Student: This site mixes exposed leucines and isoleucines with charged side chains, so a binder has to cover a greasy patch while accommodating the polar groups around it. How does a 93-residue helical minibinder manage that on the DUF6922 domain-containing protein from the Parcubacteria group?

The target sequence is MKQTREGASKKQLPEMFRPFLWWAKWEDIDIKEDKEDIIVSAINEGTLDHWRWLINTYGKETIRKVLEKRLATEFHPESRSLAKLIFSISNFQHARKGVH

The starting binder is NELEQALKSMLSQLRKQGSPEYEELAKIVEGILKQLKKKPDEKAIKELRSMRKELEELKSKTDDELFKDVAQVAINLVNEIEAIFKEIIKKQQ

Tutor: Every structure and outcome here is computed, and none comes from an experiment. The binder's first helix lies against target Leu48, Glu78 and Leu82, while its fourth reaches target Leu48, Arg52, Lys60 and Leu85. Replacements are always in the binder, and each variant is compared with the incumbent, the best design so far.

Student: What happens with methionine 10 to leucine, leucine 14 to glutamine, glutamine 17 to leucine and leucine 66 to valine?

Tutor: They are predicted to destabilize the complex severely. In the incumbent, Met10 rests on target Leu82, Leu14 grazes target Leu48, and Gln17 hydrogen-bonds to that leucine's backbone. Leu66 fits against target Leu48, Trp51 and Arg52. The variant has no reliable placement, so its contacts are unknown and blame cannot be divided.

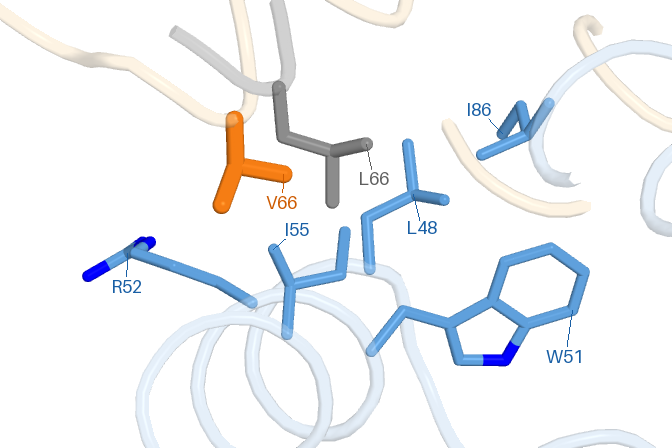
Leucine 66 to valine is shown near target Leu48, Trp51 and Arg52, with the old side chain gray, the new one orange and target residues blue. Only one of the repeated predictions is pictured each time, with dashes for its possible hydrogen bonds; some don't hold up in repeat predictions, and the text doesn't count them.

Student: And methionine 10 to phenylalanine with aspartate 69 to asparagine?

Tutor: Strong destabilization is predicted, with no dependable binding arrangement. Asparagine lacks the charge for Asp69's salt bridge to target Lys60, and a rigid ring may fit target Leu82 less well than flexible methionine. Either could be responsible.

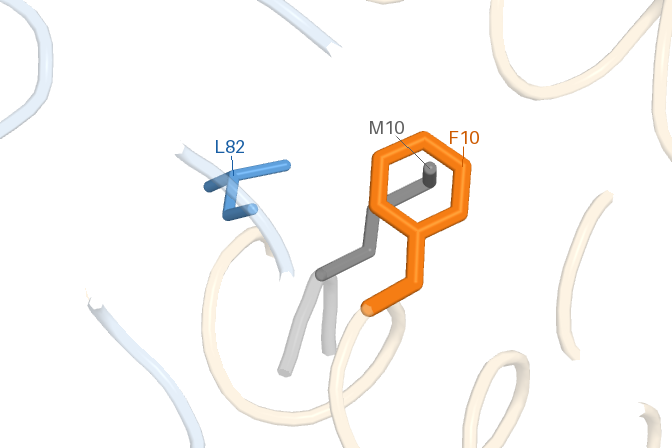
Methionine 10 to phenylalanine is shown beside target Leu82.

Student: What about serine 12 to arginine with isoleucine 84 to glutamate?

Tutor: Predicted stability is essentially unchanged, so the incumbent stays. Arg12 lies against target Glu78, as serine did, without forming a salt bridge. Binder position 84 makes no lasting target contact either way, and Gln13 loses its hydrogen bond to target Ser79.

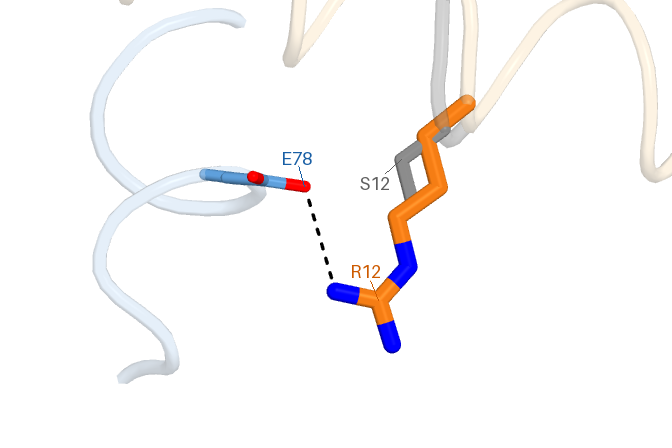
Serine 12 to arginine is shown beside target Glu78.

Student: Suppose we take methionine 10 to glutamine and valine 70 to leucine.

Tutor: That pair is predicted to destabilize the complex. Leu70 packs against target Leu48, Leu82 and Ile86, where valine only brushed Leu48 and Ile86. However, Gln10 puts a polar amide on target Leu82, Ser9 loses its hydrogen bonds to the target backbone, and Ser12 leaves target Glu78. Those costs may outweigh the added packing.

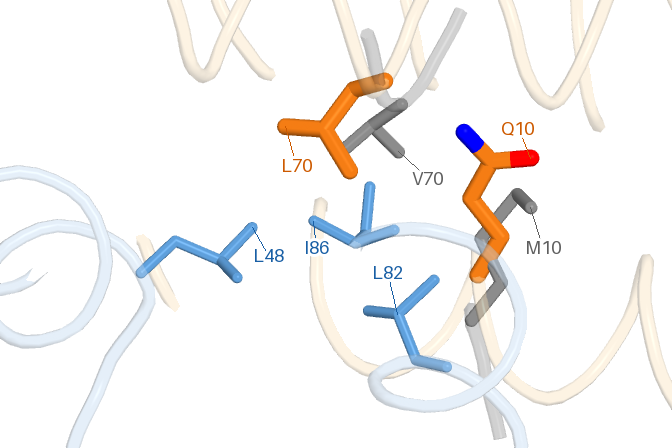
Valine 70 to leucine and methionine 10 to glutamine are shown with target Leu48, Leu82 and Ile86.

Student: How does leucine 14 to glutamate fare with leucine 66 to valine?

Tutor: The complex is predicted to be less stable, and the binder's position is uncertain. Glutamate brings a charge near hydrophobic target Leu48, while the shorter valine may not reach across target Leu48, Trp51 and Arg52 as Leu66 does.

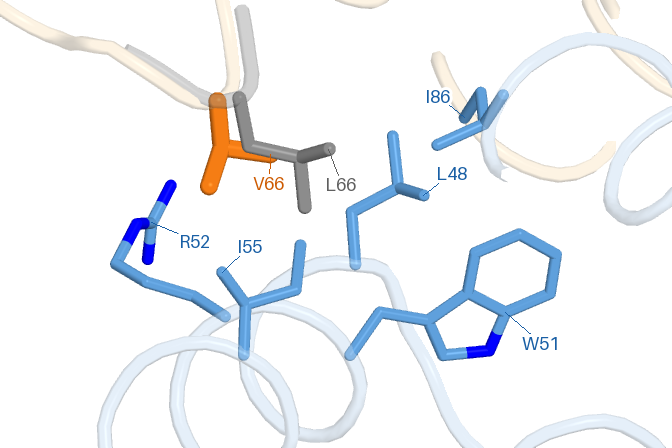
Leucine 66 to valine is shown among target Leu48, Trp51, Arg52, Ile55 and Ile86.

Student: What of tyrosine 22 to isoleucine with leucine 66 to tyrosine?

Tutor: Destabilization is the prediction, without a trustworthy structure. Tyr22 covers target Leu48 and hydrogen-bonds to target Arg52, a bond that isoleucine's side chain cannot make. A tyrosine at 66 might also crowd the space that leucine fills.

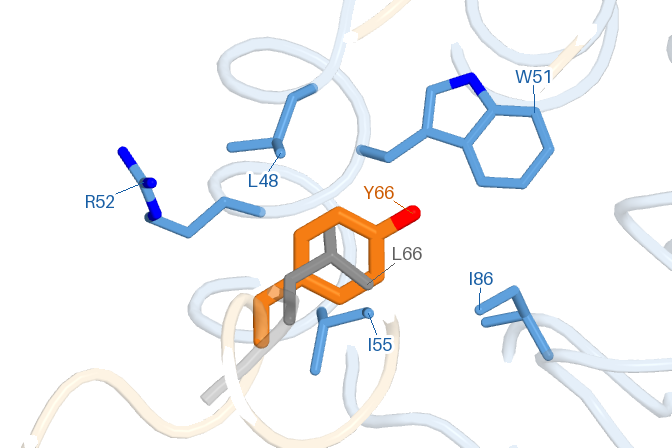
Leucine 66 to tyrosine is shown near target Leu48, Trp51 and Arg52.

Student: And glutamine 13 to asparagine with valine 73 to methionine?

Tutor: These are predicted to destabilize the complex greatly. Gln13 hydrogen-bonds to target Ser79 and leans on target Leu82, and asparagine offers the same amide with one carbon less reach. Methionine is longer than Val73, which already touches target Leu85. Poor fit is plausible at either position, but no credible arrangement emerges to show it.

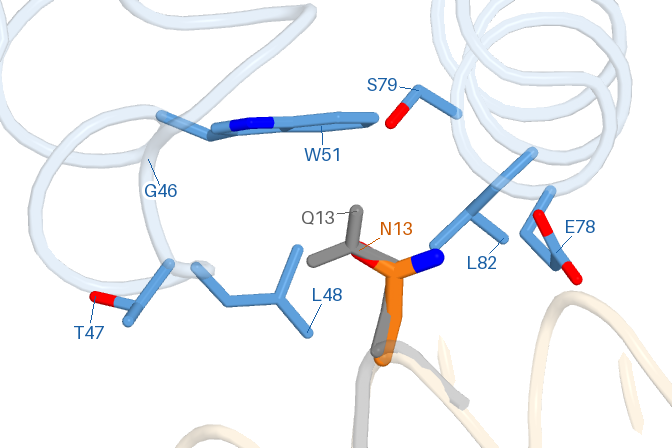
Glutamine 13 to asparagine is shown with target residues including Leu48, Ser79 and Leu82.

Student: What do glutamine 17 to phenylalanine and aspartate 69 to tyrosine do?

Tutor: A large loss of stability is predicted, and the binder finds no clear placement. The rings can reproduce neither Gln17's hydrogen bond to the backbone of target Leu48 nor Asp69's salt bridge to target Lys60. Added bulk apparently does not compensate.

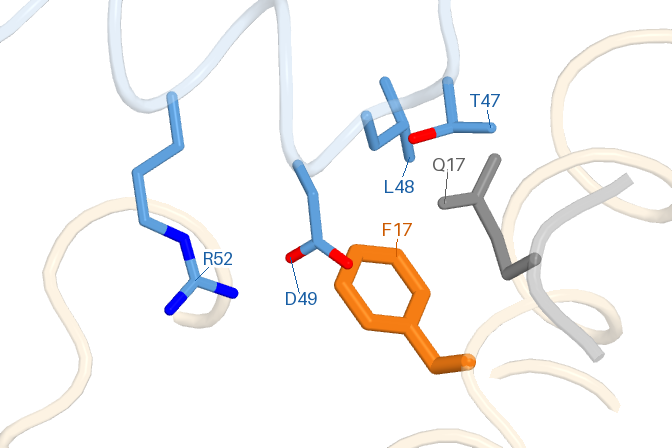
Glutamine 17 to phenylalanine is shown near target Thr47, Leu48, Asp49 and Arg52.

Student: How about tyrosine 22 to isoleucine with aspartate 64 to glutamine?

Tutor: This combination is predicted to destabilize the complex heavily, leaving its geometry unresolved. Target Arg52 normally takes a hydrogen bond from Tyr22 and a salt bridge from Asp64, in a binder loop. Removing both the hydroxyl and the charge probably leaves that arginine poorly partnered.

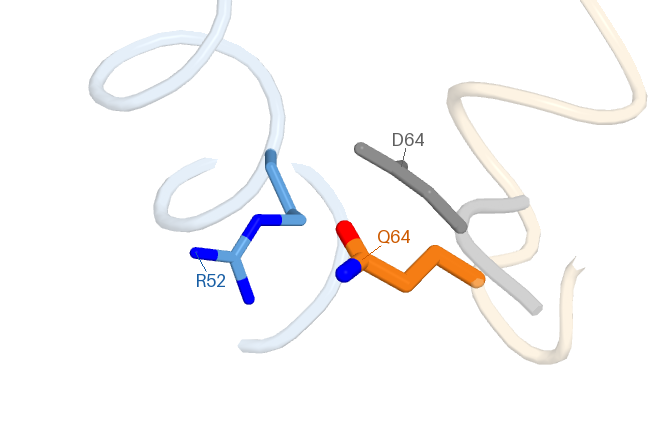
Aspartate 64 to glutamine is shown beside target Arg52.

Student: Consider alanine 6 to proline, serine 12 to lysine, leucine 14 to phenylalanine and leucine 66 to valine.

Tutor: Together they are predicted to destabilize the complex, and the new contacts cannot be read reliably. Ala6 skims target Ser81 and Leu85 from the first helix, which proline could distort. The other replacements alter side chains beside target Glu78 and Leu48, so no single cause stands out.

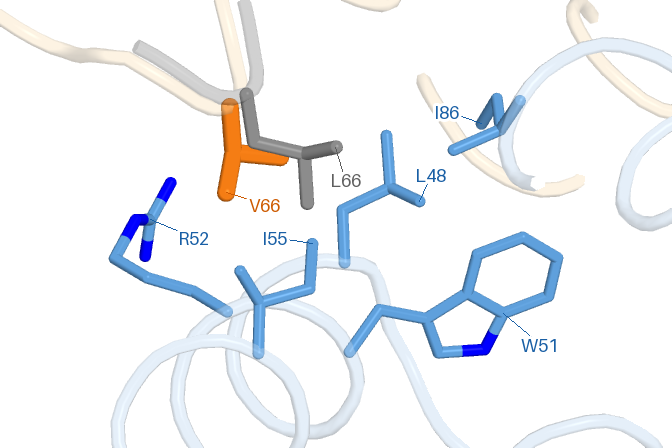
Leucine 66 to valine is shown with target Leu48, Trp51, Arg52, Ile55 and Ile86.

Student: What about methionine 10 to leucine with glutamine 13 to glutamate?

Tutor: Predicted stability falls, with no settled binding position. Both original residues touch target Leu82. Leucine changes the shape of that contact, while glutamate gives up an amide's hydrogen-bond donor and adds negative charge not far from target Glu78. Either might hurt.

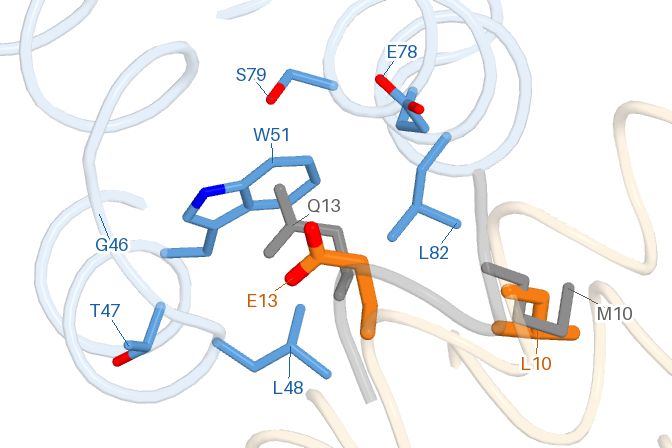
Glutamine 13 to glutamate and methionine 10 to leucine are shown near target Glu78, Ser79 and Leu82.

Student: And serine 9 to leucine with valine 70 to leucine?

Tutor: They are predicted to stabilize the complex greatly, and this variant becomes the incumbent. Ser9 hydrogen-bonded to the backbone of target Glu78 and Leu82, whereas Leu9 packs against both residues and target Ser79. Leu70 turns glancing contacts with target Leu48 and Ile86 into full ones. Elsewhere, Gln13 trades target Ser79 and Leu82 for the backbone of target Leu48, Ser12 leaves target Glu78, Ala6 settles on target Ser81, and Glu2 pairs with target Lys84.

Burying more hydrophobic surface probably helps. Still, Leu70 also appeared in a destabilized variant, alongside Gln10, and neither leucine is tried alone.

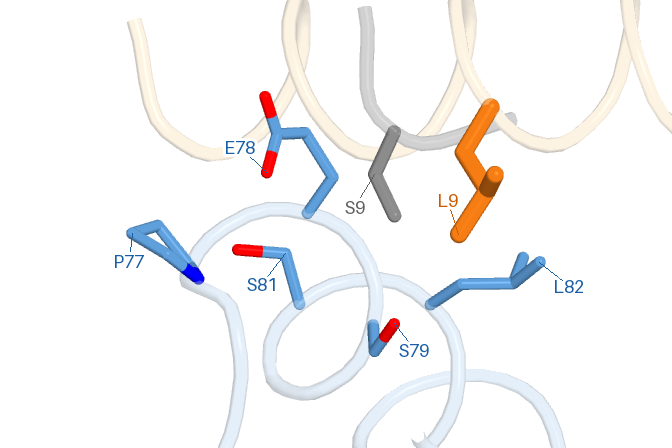
Serine 9 to leucine is shown with target Pro77, Glu78, Ser79, Ser81 and Leu82.

Student: On that incumbent, what do serine 12 to arginine and lysine 59 to leucine do?

Tutor: The pair is predicted to stabilize the complex and is carried forward. Ser12 had no steady partner, but Arg12 forms a salt bridge with target Glu78. Position 59, in the third helix, stays off the target, and hydrogen bonds from Gln13 to target Leu48 and Gln17 to target Arg52 disappear. The salt bridge is a plausible cause, though Leu59 may contribute. Arg12 made no such bridge in the earlier variant with unchanged stability, so its surroundings seem to matter.

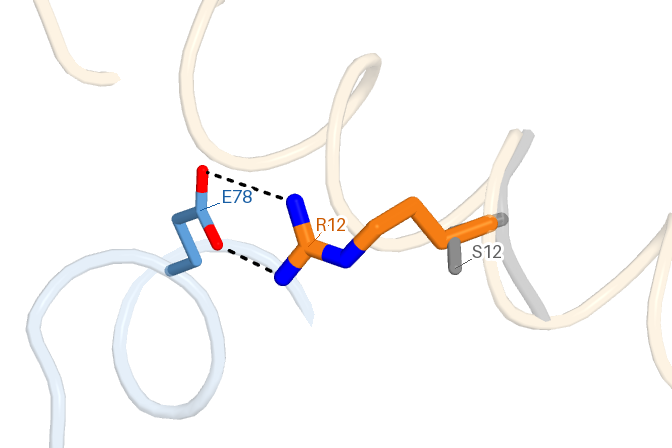
Serine 12 to arginine is shown next to target Glu78.

Student: What about glutamine 5 to asparagine, proline 20 to alanine, serine 50 to lysine and aspartate 63 to lysine?

Tutor: Stabilization is predicted, and all four enter the incumbent. The contacts do not explain it. Gln5 touched target Pro77 and Glu78 and hydrogen-bonded to target Ser81, while Asn5 keeps only the Glu78 contact. The other three positions have no consistent target partner before or after.

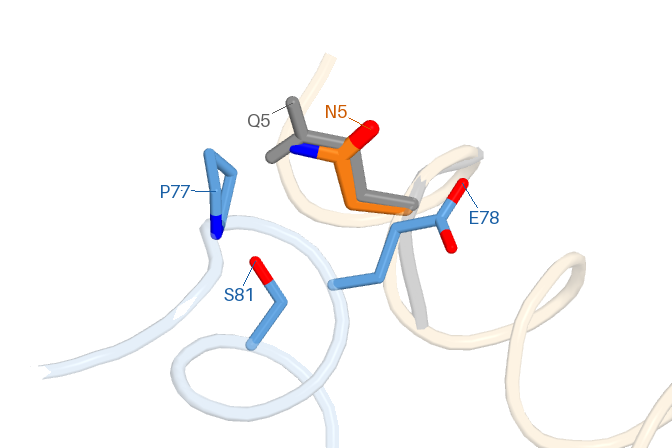
Glutamine 5 to asparagine is shown near target Pro77, Glu78 and Ser81.

Student: And lysine 16 to leucine with leucine 77 to isoleucine?

Tutor: They are predicted to leave stability about level, so neither is kept. Position 16 only grazes target Thr47 with either side chain, and Ile77 covers target Leu85 as leucine did. Gln13 regains its bond to the backbone of target Leu48, without evident benefit.

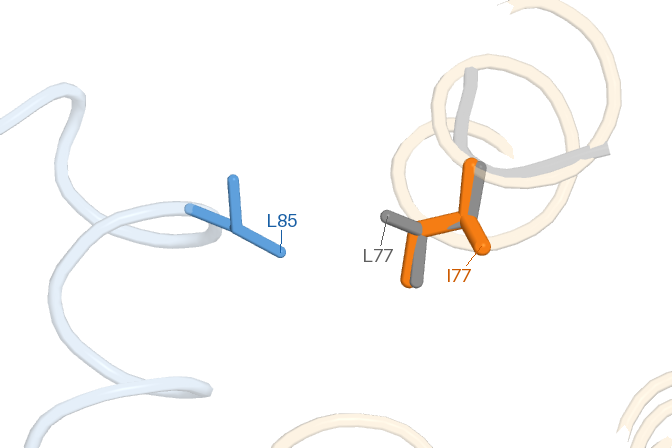
Leucine 77 to isoleucine is shown beside target Leu85.

Student: What happens with lysine 8 to glutamate, leucine 9 to asparagine, leucine 70 to phenylalanine and valine 73 to isoleucine?

Tutor: The complex is predicted to be sharply destabilized, with no convincing arrangement. Glu8 puts a like charge near target Glu78, which lysine only brushed, and polar Asn9 replaces leucine's packing on target Leu82. Both fourth-helix replacements add bulk where Leu70 and Val73 already meet target Ile86. Any of these could contribute.

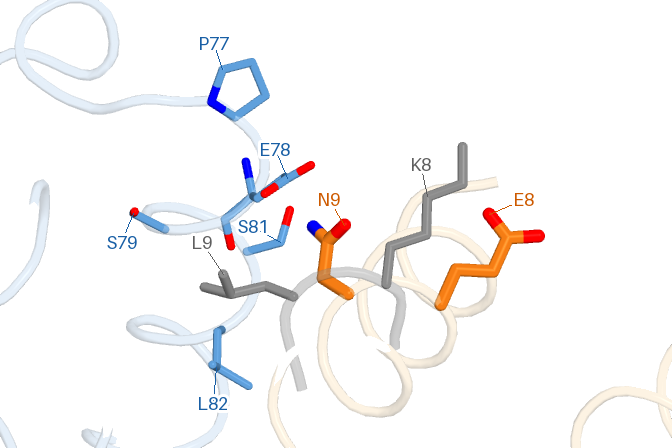
Leucine 9 to asparagine and lysine 8 to glutamate are shown near target Glu78, Ser79 and Leu82.

Student: Which design is best overall, and what does this target want?

Tutor: The best carries Asn5, Leu9, Arg12, Ala20, Lys50, Leu59, Lys63 and Leu70. Its modelled interface is confident, and its complex is predicted to be far more stable than the starting one.

Its sequence is NELENALKLMLRQLRKQGSAEYEELAKIVEGILKQLKKKPDEKAIKELRKMRKELEELLSKTKDELFKDLAQVAINLVNEIEAIFKEIIKKQQ

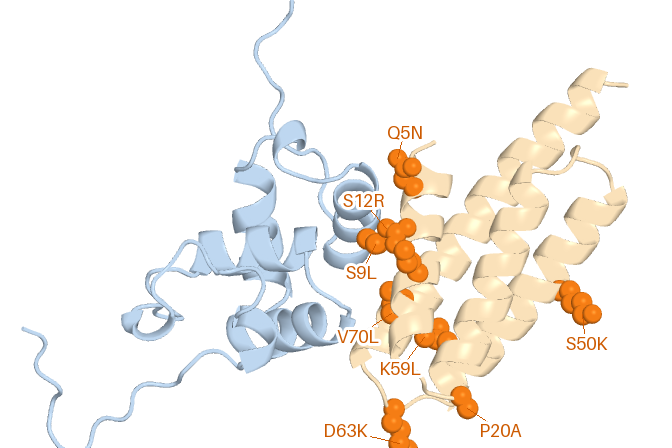
The final complex is shown with the target pale blue, the binder pale orange and the side chains that differ from the start as orange spheres.

Tutor: The predictions favor a hydrophobic center of moderately sized side chains: binder Leu9 and Met10 on target Leu82, Leu66 and Leu70 on target Leu48, and Val73 and Leu77 on target Leu85, with Leu70 and Val73 also covering target Ile86. Around it they favor matched polar partners: binder Arg12 for target Glu78, Tyr22 and Asp64 for target Arg52, Asp69 for target Lys60, and glutamines at 13 and 17 beside target Gly46 and Leu48.

Since the replacements came in groups, the cautions are tentative. The predictions argue against polar residues in place of Leu9 or Met10, aromatic rings at 10, 66 or 70, shortening Leu66, proline in the first helix, and removing the groups that partner target Arg52 and Lys60.